Mutations in a nanobody against an Lcl C-terminal domain protein

The target is an Lcl C-terminal domain-containing protein from Nitrospinota.

Target sequence: MEKPKSRFIKSDNGTIYDSQTSLTWKATDSYLDLEKEVTWDEAQEYAKQVNAENFGGHNDWRLPSFQEAASLYDEEKLNKDFKGGDIRMDSIFPPGAGNTTWTTEERGKEAQILFYINGCPYWYEKNDKTISHAVRLVRRG

Starting nanobody, numbered sequentially rather than by an antibody scheme: QLQLVESGGGLVQAGGSMRLSCAASRNTVGYRMGWHRQAPGKQRELVAKIVLAFTDYADSVKGRFTISRDNTKNTVYLQMNSLKVEDTAVYYCAAFDPATNPLYWGQGTQVTVSS

Modelled complex:
């Protein structure tokens, strides 16, 4: 008989461990940190800066794959994005984050986001500053 | 629980330079750190902010002021160049943890720019 245990474990160093995937997430995304949305190329720079700061004691933070990003989407969960709108993410993550995350999926000049309102992928140009998103960083372990 | 102590203020002639420091009592990696200022009879206004290595500035100080930090010293700096009489104010260090939403302030340091 399996005993229930919490899927997410929050640490006081700003990280959240997901026991279901063995991934560690940065608790605050780029929107919560920067108070603005970012292009895909700016998300890469954000990841470099998080690593340069040794955030949470780690230097291997990266953009999630689409599958990794999708693992945080849960129709049974309710959280709030930066506009006060509903997103489908566990409330252990601080509210007020972006409603999207850039992922590692690319095609030409475009990269893919996951939209946490509906769990769907969308393609956007990597550097179009008129259409920007957020990024939530991840690492294995 | 977090304490911030500003230093480096004083009197400077217009056109001169000054560097302010804000020492934090513990590690603030991941916090948004900032400098605000308040001139007599005016509202406190944001001057500059930094999170990680990303910076943002009020329009009135862009190109003249530079915010930076040294995590080994838990210290944030404001380098102020080409100072104007209008920059005269008490300058306050602020720290904001976006994960838990507490806001911390220092006690302020006076900067006076003489013509």

Every structure here is a computed model, and every binding outcome is a prediction rather than a measurement.

How would you describe the impact of the binder mutations R32->K + A53->T on binding?

Result: Strongly negative, most likely. In the starting binder, R32 in CDR1 forms a salt bridge with target E35 and a hydrogen bond to the backbone of target L32, while A53 in CDR2 rests against target Q49. The variant cannot be placed reliably on the target. Lysine may lack arginine's ability to hold two partners, or threonine may crowd Q49, but the effects cannot be separated. The starting design remains the baseline.

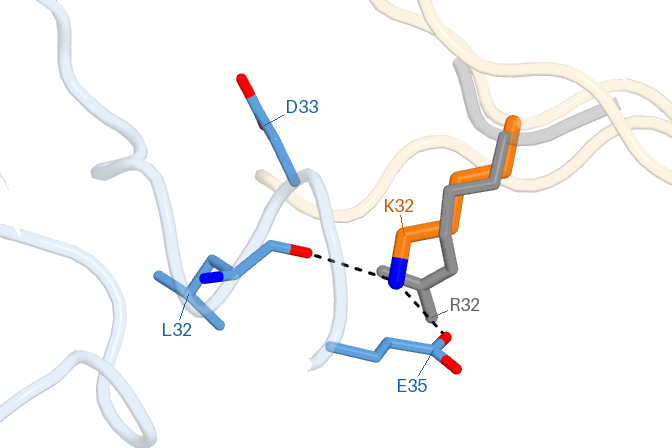
R32->K near target L32, D33 and E35, with the old side chain gray, the new one orange and target residues blue. In every panel, a dashed line is a polar contact in that particular model; the text follows the consensus of the predictions, so the two can differ.

Does the T28->V variant still hold onto the target as well as before?

Result: Yes, about as well, by prediction. Neither side chain at this CDR1 position makes lasting contact with the target, which probably explains the indifference. The mutation is not kept.

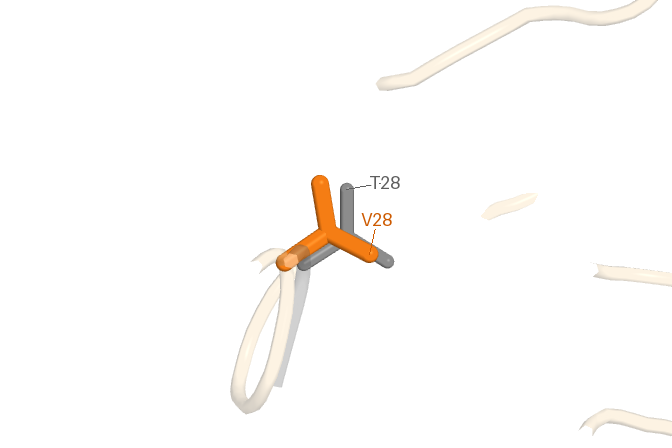
T28->V in the binder, with no target residue close enough to draw.

Is binding to the target preserved in the L52->F variant?

Result: Predicted binding is preserved and greatly improved. Binder L52, in CDR2, lies against Y46, Q49, V50 and E53 on a target helix. Phenylalanine keeps V50 and E53 and reaches target K26 on a strand and F55 in a loop. The broad ring appears to fill the space between these elements better than leucine does. This variant becomes the baseline.

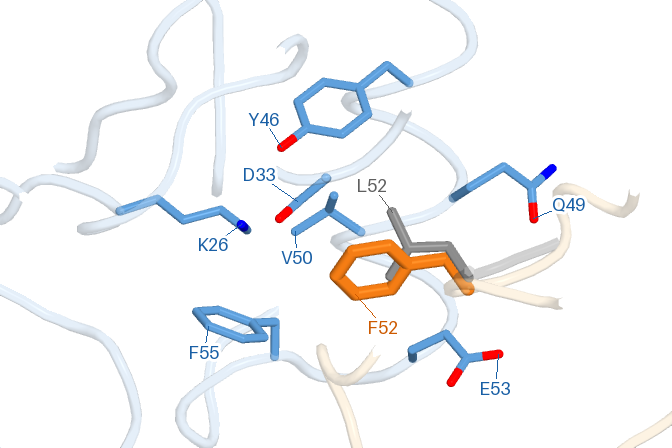
L52->F among target K26, Y46, Q49, V50, E53 and F55.

If V51->I + A53->G went into the binder, would the complex be more or less stable?

Result: More stable, the models suggest. In CDR2, I51 touches target D33 as valine does, while G53 only grazes target Q49 and E53, loosening alanine's contact with Q49. Binder R32 gains a hydrogen bond to the backbone of target D33, and binder F52 also reaches D33. The loop may settle more snugly, though neither mutation can be credited alone. Both enter the baseline.

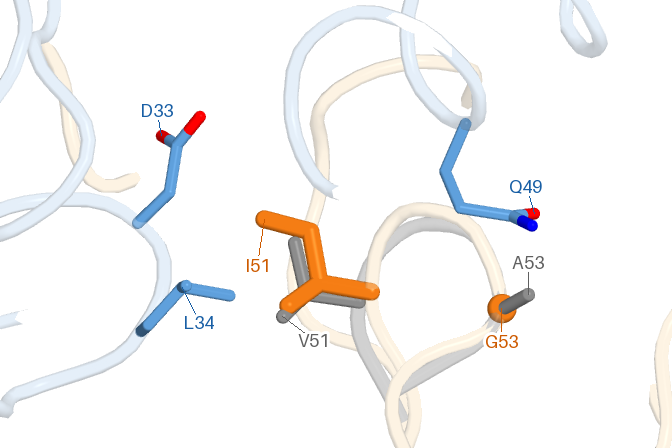
V51->I + A53->G beside target D33, L34 and Q49.

What impact does I51->V + F54->I have on binding?

Result: Negative, most likely. Binder F54, in CDR2, covers target L34, E45, Y46 and Q49, and isoleucine no longer reaches E45. Binder V51 keeps target D33 and adds L34. Losing the ring's wide surface is a plausible cost, but the return to valine could also matter. The baseline stands.

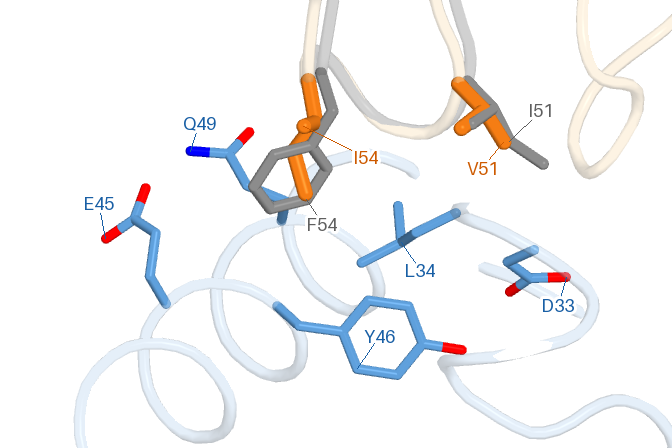
I51->V + F54->I with target D33, L34, E45, Y46 and Q49.

Does the F52->Q variant hold onto the target as well as the baseline?

Result: No, it is predicted to hold on far less well. Binder F52 nestles among target K26, D33, Q49, V50, E53 and F55, whereas with glutamine no dependable bound arrangement emerges. A flexible polar amide seems a poor substitute for a ring beside the nonpolar V50 and F55. F52 stays.

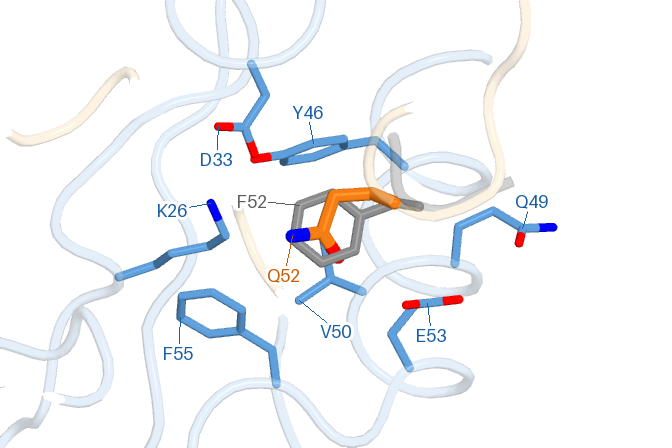
F52->Q amid target K26, D33, Q49, V50, E53 and F55.

Is binding preserved in the R32->D variant?

Result: No, predicted binding is sharply reduced. Binder R32 pairs with target E35 and hydrogen bonds to the backbone of target L32 and D33. Aspartate gives up these links and puts a negative charge near E35, presumably turning attraction into repulsion. Binder P98 also loses touch with target T28. The baseline keeps arginine.

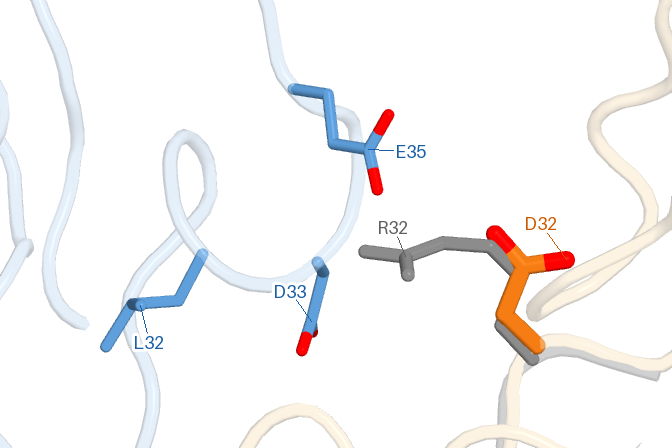
R32->D next to target L32, D33 and E35.

With V29->Y in the binder, would the complex be more or less stable?

Result: Less stable, by prediction. Binder V29, in CDR1, sits against target F55, which the larger tyrosine hardly reaches. A compact nonpolar group may fit here where a long ring cannot. Valine is retained.

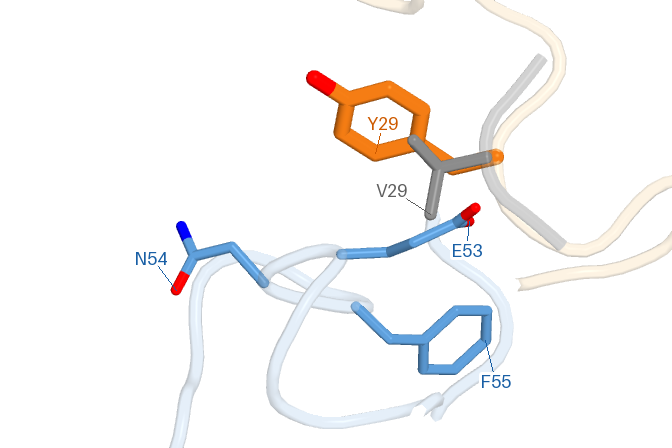
V29->Y near target E53, N54 and F55.

How would you describe the effect of G53->L on binding?

Result: Very negative, most likely. Where glycine just brushes the target helix, leucine leans on target Q49, and the backbones of binder L53 and F54 both hydrogen bond to it. These added contacts do not explain the loss. The CDR2 loop may need glycine's small size or backbone freedom. G53 stays.

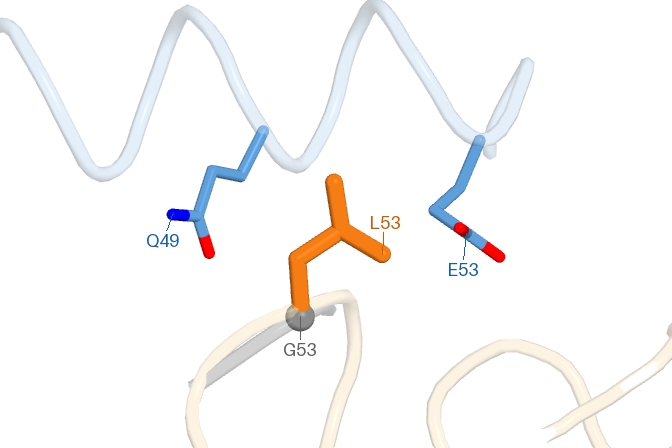
G53->L alongside target Q49 and E53.

Does the D97->N variant still grip the target as well as before?

Result: Yes, its expected grip is about the same. Neither residue at this CDR3 position engages the target consistently, so removing the charge seems to matter little. The baseline is unchanged.

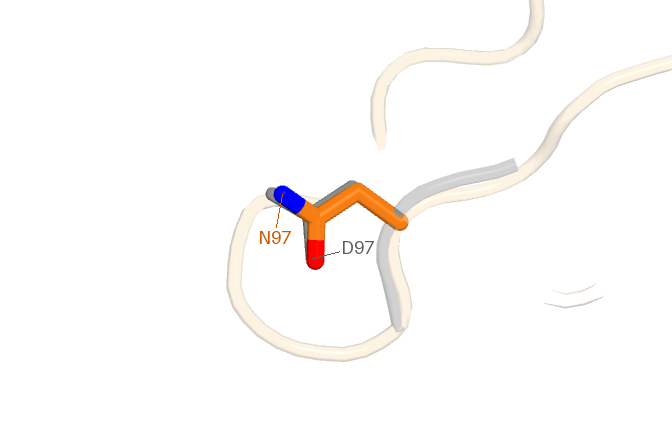
D97->N in the binder, with no target residue near enough to show.

Is binding to the target preserved with V29->K + P98->L?

Result: No, computed binding is much reduced. Binder V29's contact with target F55 gives way to a glancing one between lysine and target E53. In CDR3, P98 rests on target T28 and L32, whereas leucine meets target D33 and F55. The binder appears to shift: its K49, G53 and A99 gain contacts with target L34, Q49 and N13, respectively, but its F52 loses target K26 and D33, and its framework residue N71 loses a hydrogen bond to target E53. Either mutation could be responsible, and neither is kept.

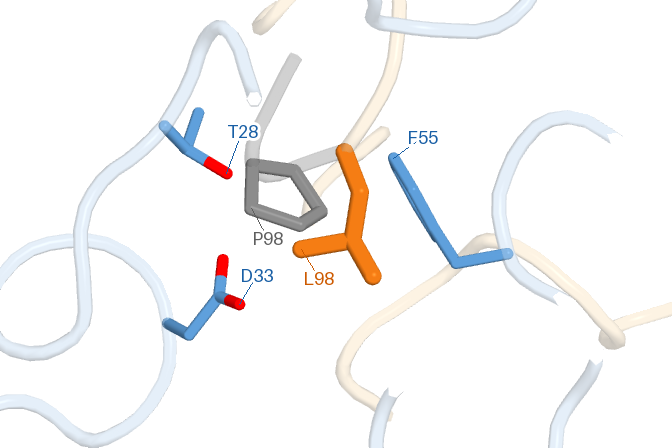
P98->L with target T28, D33 and F55, the old binder laid onto the new pose.

If F52->T + F54->I went into the binder, would the complex gain or lose stability?

Result: It is predicted to be far less stable. Both CDR2 rings lying along the target helix around Q49 give way to smaller, branched side chains, and no convincing placement on the target remains. Lost packing surface is the likely cause, though each mutation's share is unknown. The baseline keeps both rings.

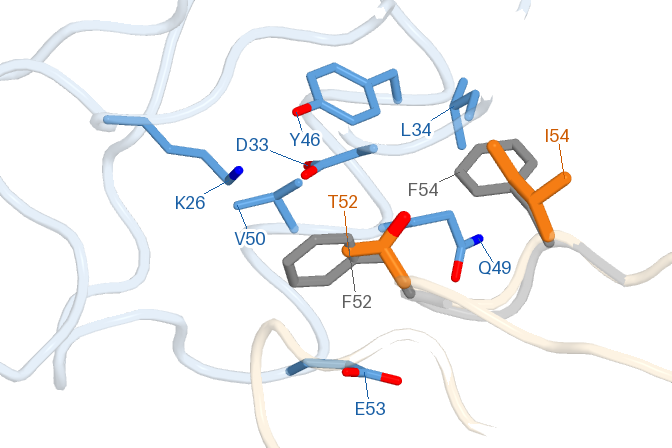
F52->T + F54->I laid onto the earlier design's pose, near target K26, L34, Y46, Q49, V50 and E53.

What is the impact of I51->L on binding?

Result: Negative, most likely. Both side chains touch target D33, so the contacts leave the difference unexplained. Isoleucine branches closer to the backbone, which might support the loop's shape better. I51 stays.

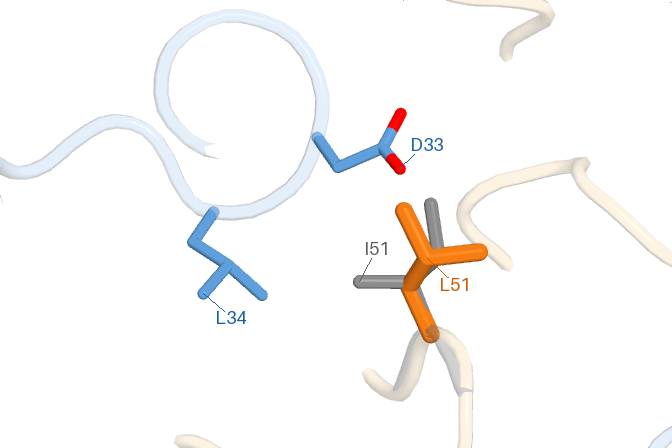
I51->L beside target D33 and L34.

Does the F52->V variant keep as good a hold on the target?

Result: No, its modeled hold is much weaker. Valine touches only target V50, giving up the ring's contacts with target K26, D33, Q49, E53 and F55. Together with the leucine result, this suggests that the site needs size and reach as well as nonpolar character. The mutation is dropped.

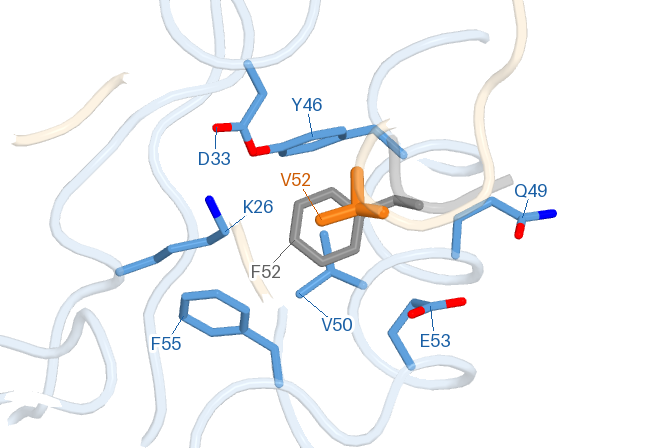
F52->V among target K26, D33, Q49, V50, E53 and F55.

Is binding preserved in the P102->D variant?

Result: Preserved and improved, according to the prediction. Neither proline nor aspartate at this CDR3 position has a persistent target contact, so direct interactions do not account for the gain. Altered loop flexibility or overall charge might. D102 joins the baseline.

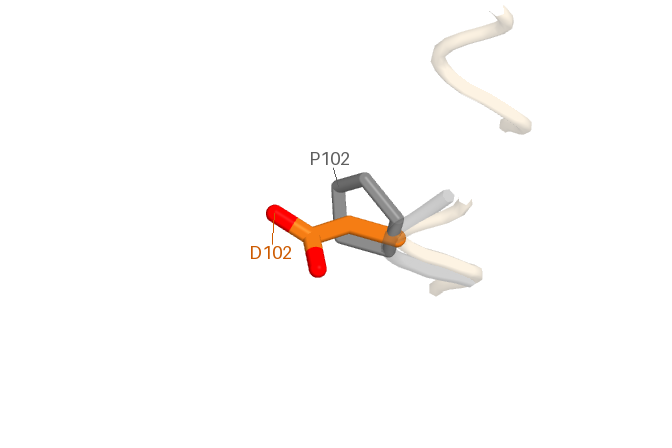
P102->D in the binder, with no target residue within drawing range.

If the binder carried V29->K + P98->W, would the complex be more or less stable?

Result: Much less stable, the models suggest. Binder position 29 trades target F55 for target E53, hydrogen bonding to its backbone. Tryptophan keeps proline's contact with target T28 but leaves target L32 for D12 and G14. Meanwhile, binder R32 and F52 lose their links to target D33, and binder N71 loses its bond to E53. The new contacts seem to come at the expense of the central ones, though neither mutation can be blamed alone. The baseline stands.

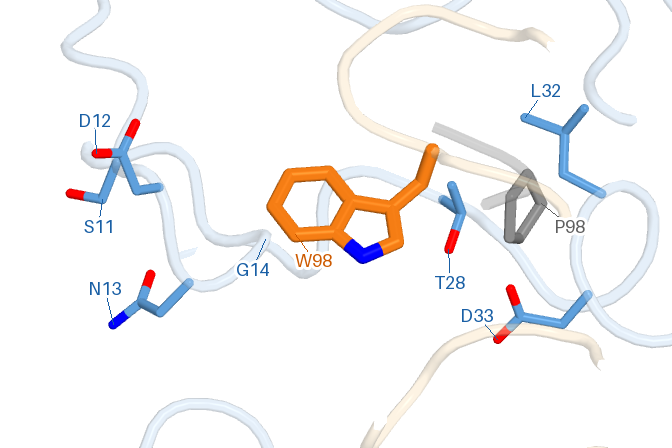
P98->W near target D12, G14, T28, L32 and D33.

How would you describe the impact of I51->K on binding?

Result: Strongly negative, most likely. Lysine keeps isoleucine's contact with target D33 and adds a salt bridge to it, but also comes close to the positive target K26. Binder N71 loses its hydrogen bond to target E53. Repulsion and the cost of partly burying a charge may outweigh the new pairing, and I51 is retained.

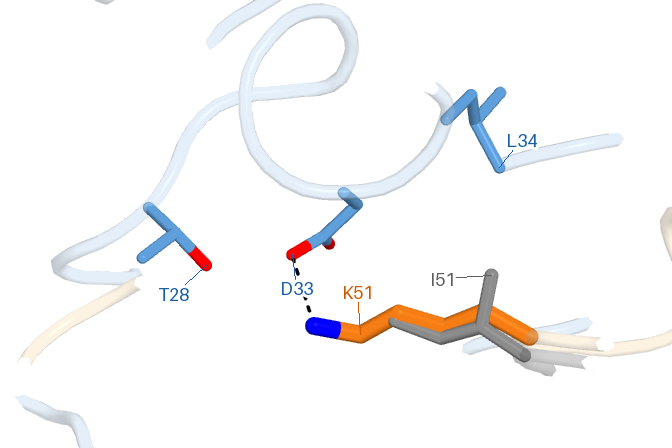
I51->K with target T28, D33 and L34.

The best design overall carries V51->I + L52->F + A53->G + P102->D. It is predicted to bind far better than the start, and its interface is modeled with confidence.

Final sequence: QLQLVESGGGLVQAGGSMRLSCAASRNTVGYRMGWHRQAPGKQRELVAKIIFGFTDYADSVKGRFTISRDNTKNTVYLQMNSLKVEDTAVYYCAAFDPATNDLYWGQGTQVTVSS

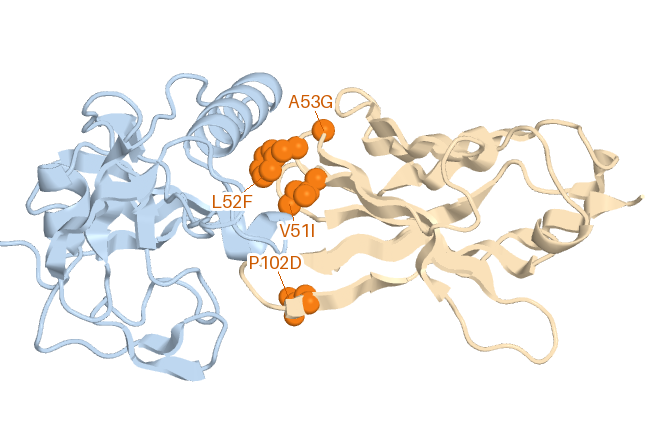
The whole final complex, with the target pale blue, the binder pale orange and side chains that differ from the start as orange spheres.

What does this target want from a binder?

The predictions favor aromatic packing beside a positively charged patch. Binder F52 spans the site around target K26, V50 and F55, and binder F54 covers target L34, E45, Y46 and Q49, although F54 is never changed alone. Binder R32 and K49 pair with target E35, with arginine also bonding to the neighboring target backbone. In CDR2, isoleucine at 51 together with glycine at 53 fares best. Around these, the compact binder V29 meets target F55, binder P98 meets target T28 and L32, and binder N71 bonds to target E53. Aspartate at binder position 102 is favored without any steady contact.

In the binder, the predictions argue against smaller or polar residues at 52, a negative charge at 32, leucine or lysine at 51, and bulk at 29 or 53. Enlarging 98 alongside lysine at 29 also fares poorly. An added hydrogen bond or salt bridge is no guarantee of better predicted binding, especially when existing contacts are lost with it.